Student: The target is the putative nuclease HARBI1 from Clupeocephala: MACPFIQEPVDEEAALNLRRERMVRPRLDVLSFPEDFLFERYRFSLQSITYIHTLLHPYITNLTRRGRALTSEQILCMALRFFANGSFLYNTGDAEHVSKATECRAVSKVCLALKQFLQVFVKFPGHKPVRAVKEEFHRIAGFPNVIGCIDGTHIPIIAPSQNEADYVNRKSIHSINVQIICDAAHIITNVEAKWPGSVHDSRIYCESSLSNRMGQGEIDGLLLGDRGYPCQPTLITPYPEPEPGPQQHFNVAHNRTRFRVEMTIGLLKSRFQCLRHLRVTPERACDIIVACVVLHNIAIIRGEQHPALQIQYPEEDLIHHGDFQDGRVVRDLICRNVFGH

The starting design is a 92-residue minibinder: GNEVIEAEFEPIIYLLSAFVDDEDFEEAYEKFEKVLDSDDDDRDENFEEFKEFAEKLIERIQEASEEGDEPKAKRIRTIAEVMELLLKEIGE

Where do the two meet?

Tutor: Every structure and outcome here is a computed prediction, with no laboratory measurement behind it. Binder helix 1 lies against a largely nonpolar patch formed by target Val120, Phe121, Ile187 and Ile301, beside His127. Helix 2 covers the target's loop from His127 to Pro129 and reaches Arg131, while helix 4 rests on target Tyr51, Leu55, Pro58, Tyr59 and Phe117.

Student: What happens with binder Leu15 to Lys, in helix 1?

Tutor: It gives a large predicted loss. Leu15 only grazes target Tyr51, Val120 and Phe121, but the lysine variant cannot be placed reliably on the target. A charge probably fares badly in such hydrophobic surroundings. The starting sequence remains the working design.

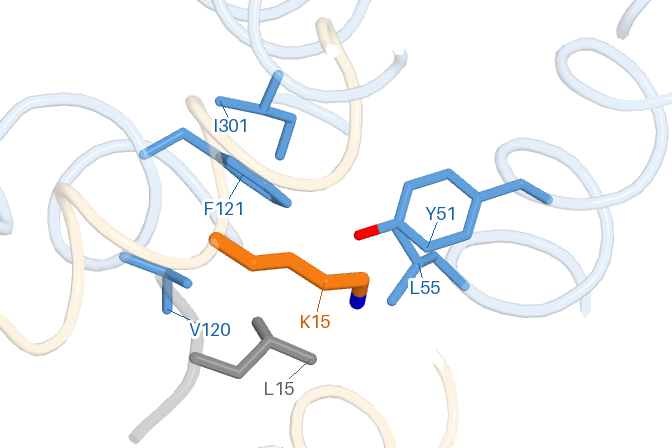
Binder Leu15 to Lys, overlaid on the earlier pose, with the old side chain gray, the new one orange, and target residues including Tyr51, Val120 and Phe121 blue. The close-ups each come from a single predicted structure, whose polar contacts are dashed; the discussion ignores those that don't recur across predictions.

Student: And Glu33 to Ile, in helix 2?

Tutor: That is a predicted loss. Glu33 forms a salt bridge with target Arg131, which isoleucine cannot do. Losing the charge pair is a likely cause, though the variant's binding arrangement is uncertain. Glu33 stays.

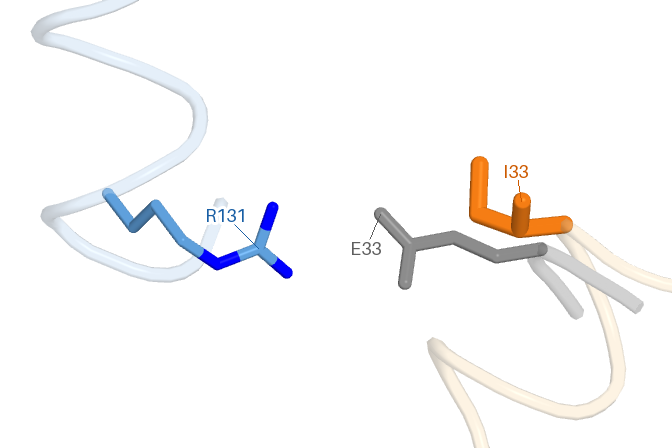
Binder Glu33 to Ile, beside target Arg131.

Student: What about Glu30 to Met, on the same helix?

Tutor: Predicted binding is essentially unchanged. Either side chain only brushes target Arg131, so this charge seems to contribute little. The working design keeps Glu30.

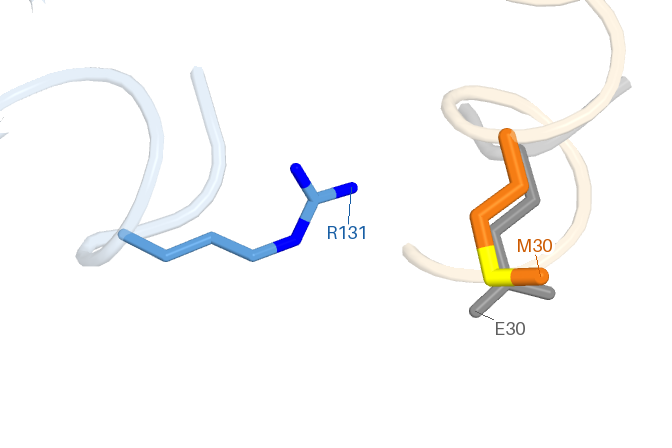
Binder Glu30 to Met, shown with target Arg131.

Student: How does Ile79 to Tyr fare, in helix 4?

Tutor: The predicted loss is large, and the substitution is dropped. Ile79 sits against target Phe117, whereas the variant has no dependable pose. Tyrosine's bulky ring and polar hydroxyl may not fit a space that suits a compact hydrophobic group.

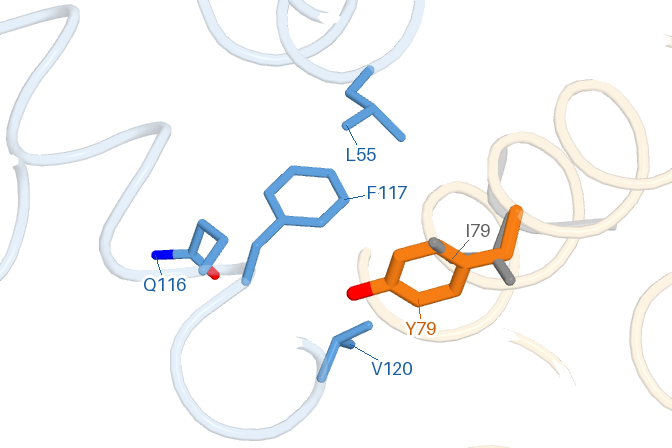
Binder Ile79 to Tyr, among target Leu55, Gln116, Phe117 and Val120.

Student: What does Ser17 to Tyr do, in helix 1?

Tutor: It also brings a large predicted loss. Ser17 lies against target His127 and makes a backbone hydrogen bond to target Lys123. No trustworthy arrangement emerges with tyrosine, perhaps because the ring crowds that loop. Serine is retained.

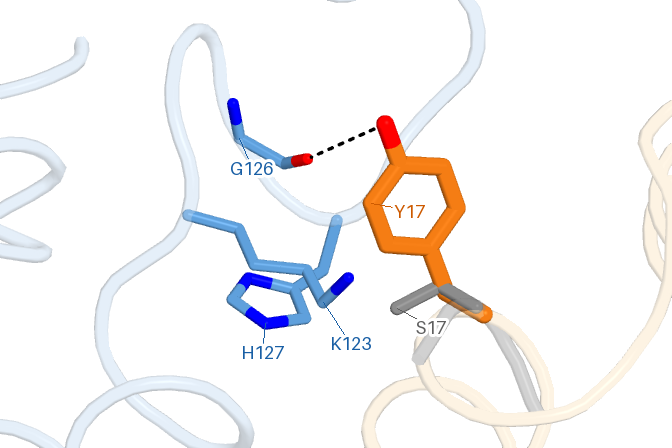
Binder Ser17 to Tyr, near target Lys123, Gly126 and His127.

Student: And Tyr14 to Arg, a turn earlier?

Tutor: A large predicted loss follows, so Tyr14 stays. Its ring nestles among target Phe121, His127, Ile187 and Ile301, and it hydrogen-bonds to Asn297 and the backbone of Phe121. The variant's placement is unresolved, but a flexible, charged arginine presumably cannot reproduce that combination of flat packing surface and precisely aimed hydroxyl.

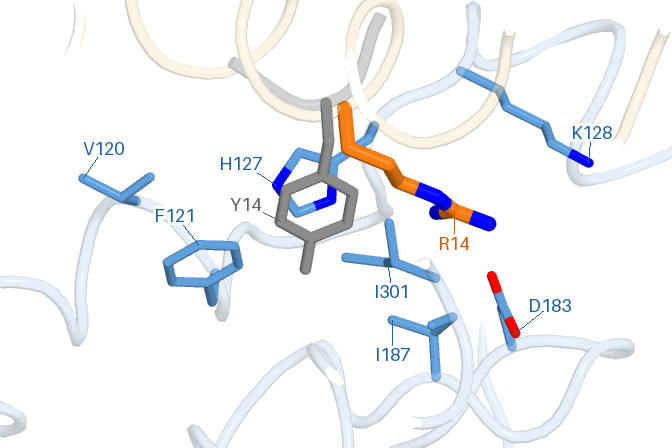
Binder Tyr14 to Arg, with target residues including Phe121, His127, Ile187 and Ile301.

Student: What comes of Arg75 to Leu, in helix 4?

Tutor: This is a predicted gain. Arg75 leans on target Tyr59 and Phe117 and hydrogen-bonds to the backbone of Gln116. Leucine gives up that bond, keeps the Phe117 contact and makes a backbone hydrogen bond to Tyr59, while binder Lys74 now also touches Tyr59. These aromatic neighbours probably suit an uncharged hydrophobic side chain better. Leu75 enters the working design.

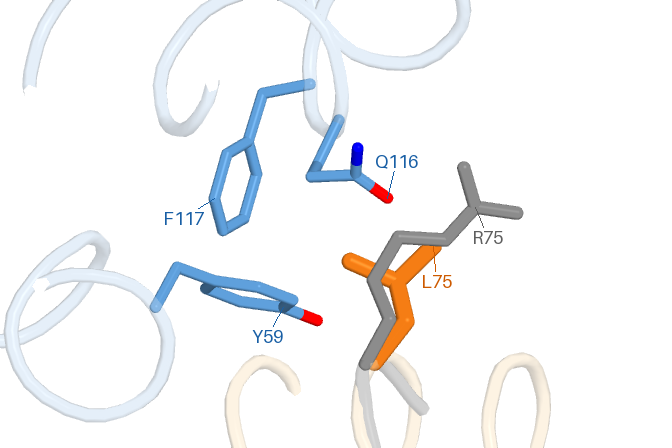
Binder Arg75 to Leu, beside target Tyr59, Gln116 and Phe117.

Student: On that background, how about Ser17 to His?

Tutor: The result is a predicted loss. Histidine preserves serine's contacts, adds packing against target Lys123, and hydrogen-bonds to the backbones of target Gly126 and His127. However, binder Glu10 loses its hydrogen bond to His127 and its packing against His127 and Ile301. Taken with the tyrosine variant, this suggests that bulk here disturbs the neighbouring fit, even when it adds local contacts. Ser17 remains.

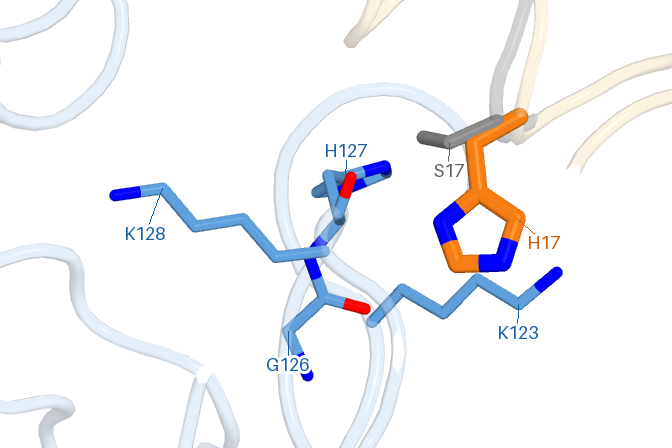
Binder Ser17 to His, with target Lys123, Gly126, His127 and Lys128.

Student: What happens with Ile13 to Ser, also in helix 1?

Tutor: There is a large predicted loss, and Ile13 is kept. It only skims target His127, and serine makes no lasting contact, which alone hardly explains the size. Elsewhere, binder Glu10 loses its hold on His127, and binder Glu26 its salt bridge with target Arg131. Isoleucine may support the helix arrangement that positions those residues.

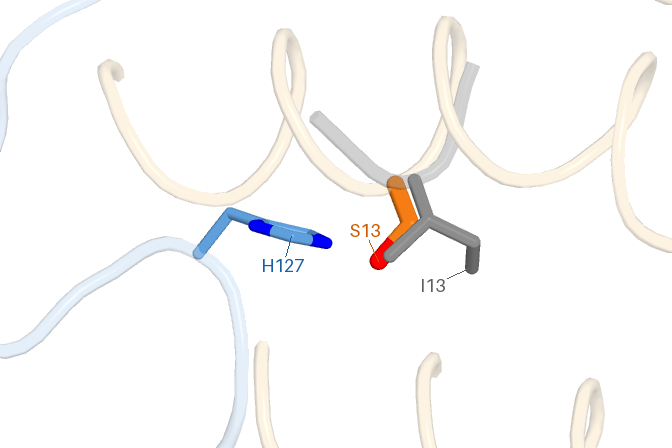
Binder Ile13 to Ser, near target His127.

Student: And Tyr29 to Glu, in helix 2?

Tutor: That variant shows a large predicted loss and is set aside. Tyr29 rests against target Lys128 and Pro129, and with glutamate no convincing complex emerges. A broad ring probably serves this loop better than a negative charge, despite the nearby lysine.

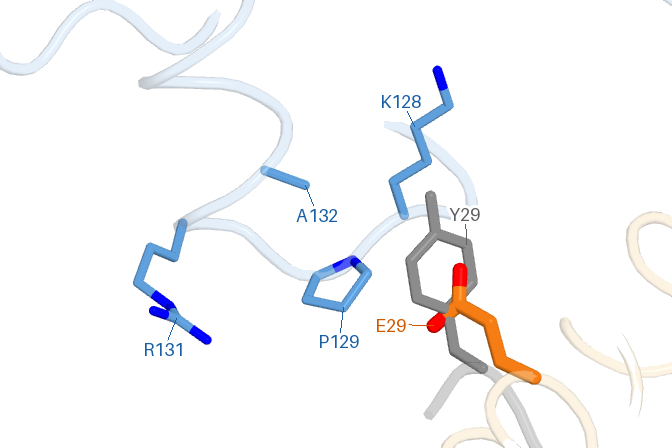
Binder Tyr29 to Glu, with target Lys128, Pro129, Arg131 and Ala132.

Student: What about Ile13 to Leu?

Tutor: The prediction is about level. Leucine lacks isoleucine's faint contact with target His127, and binder Tyr14 loses its hydrogen bond to target Asn297, at no evident cost. Since leucine is tolerated and serine is not, hydrophobic bulk seems to matter more here than touching the target. The working design keeps Ile13.

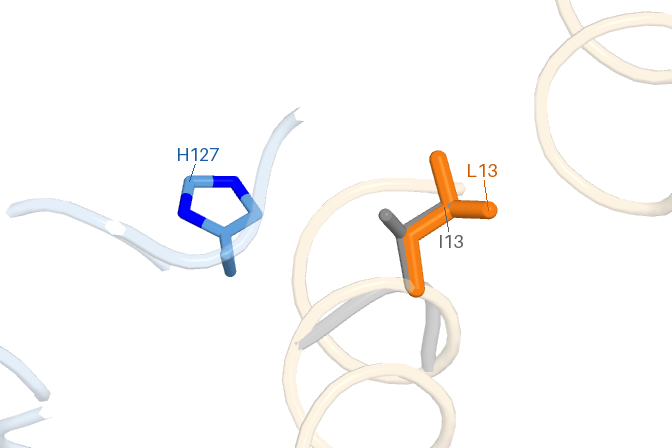
Binder Ile13 to Leu, shown with target His127.

Student: How does Glu10 to Asp turn out, in helix 1?

Tutor: It comes out as a predicted loss. Glu10 hydrogen-bonds to target His127 and lies against both His127 and Ile301. Aspartate retains only the Ile301 contact, although binder Pro11 also settles against Ile301. The charge is the same, so the likely problem is reach, as aspartate is one carbon shorter. Glu10 stays.

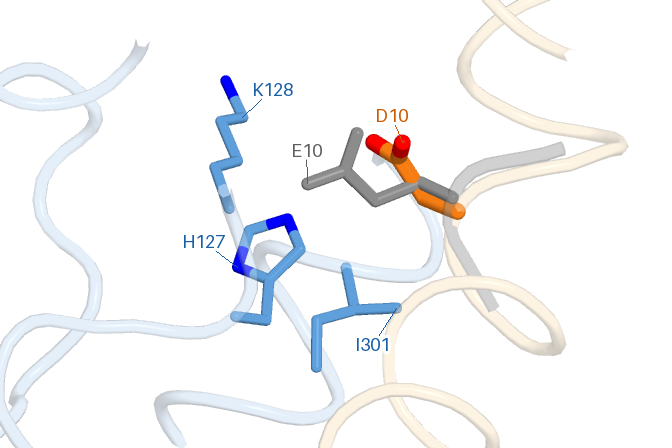
Binder Glu10 to Asp, near target His127, Lys128 and Ile301.

Student: And Glu26 to Gln, in helix 2?

Tutor: No appreciable change is predicted. Glu26 presses against target Pro129 and pairs with Arg131, while glutamine merely grazes Pro129. This salt bridge appears dispensable, possibly because binder Glu33 also pairs with Arg131. The substitution is not carried forward.

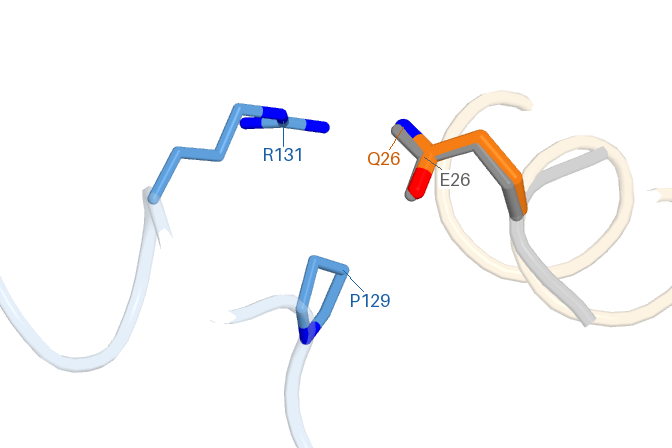
Binder Glu26 to Gln, beside target Pro129 and Arg131.

Student: What does Pro11 to Ser do, in helix 1?

Tutor: It yields a predicted gain. Proline has only glancing contact with target Ile301 and Arg302. Serine hydrogen-bonds to Arg302, and binder Glu8 gains a salt bridge with the same arginine. These polar contacts plausibly account for the gain, and removing proline may also relax the helix. Ser11 joins Leu75 in the working design.

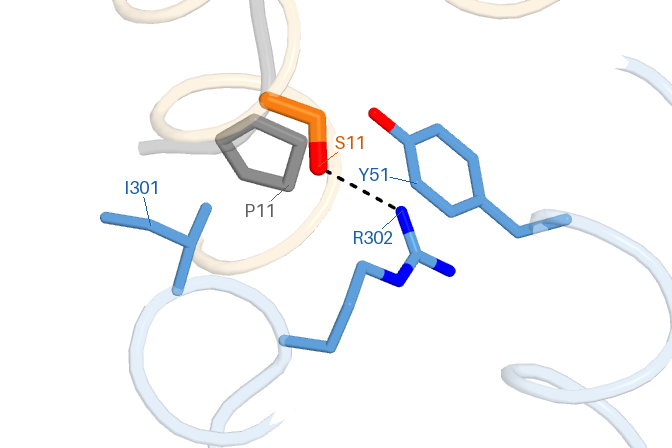
Binder Pro11 to Ser, with target Tyr51, Ile301 and Arg302.

Student: And Ala7 to Arg, on that helix?

Tutor: The outcome is a predicted gain, and Arg7 is adopted. Alanine touches target Arg302, and arginine keeps that contact while extending to Gly303. The longer side chain probably helps by covering more surface, since two arginines offer no charge attraction. The gain comes despite binder Leu86 losing its contact with target Tyr51.

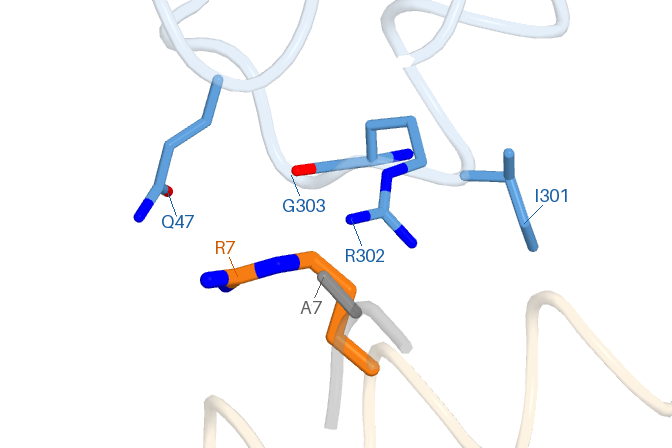
Binder Ala7 to Arg, near target Gln47, Ile301, Arg302 and Gly303.

Student: Which design is best overall?

Tutor: The one combining Arg75 to Leu, Pro11 to Ser and Ala7 to Arg. It shows a large predicted gain over the start, and its interface is modelled with confidence. Its sequence is: GNEVIEREFESIIYLLSAFVDDEDFEEAYEKFEKVLDSDDDDRDENFEEFKEFAEKLIERIQEASEEGDEPKAKLIRTIAEVMELLLKEIGE

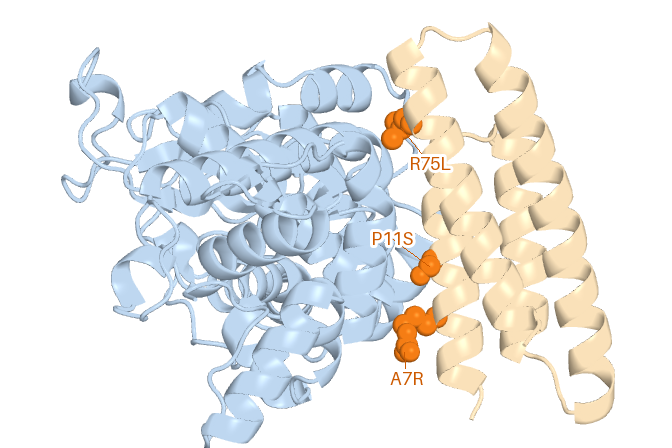
The whole final complex, with the target pale blue, the binder pale orange, and binder Arg7, Ser11 and Leu75 as orange spheres.

Student: So what does this target want from a binder?

Tutor: The predictions favor a hydrophobic centre with well-placed polar contacts around it. In the centre, binder Tyr14 supplies a hydrogen-bonding aromatic ring beside target Phe121, with nonpolar Leu15 alongside. Binder Leu75 and Ile79 offer aliphatic side chains to target Phe117, and Tyr29 lays a ring against target Lys128 and Pro129.

Around that centre, they favor binder Glu10 for its reach to target His127, and Glu33 opposite target Arg131. Near target Arg302, they prefer a small hydrogen-bonding residue at binder position 11 and a long side chain at 7. Position 17 appears best kept small and position 13 hydrophobic, while 26 and 30 each tolerate the neutral replacement tried.

The predictions argue against charge at binder positions 14, 15 and 29, bulky rings at 17 and 79, a small polar residue at 13, a shorter acid at 10, and a nonpolar replacement for the acid at 33.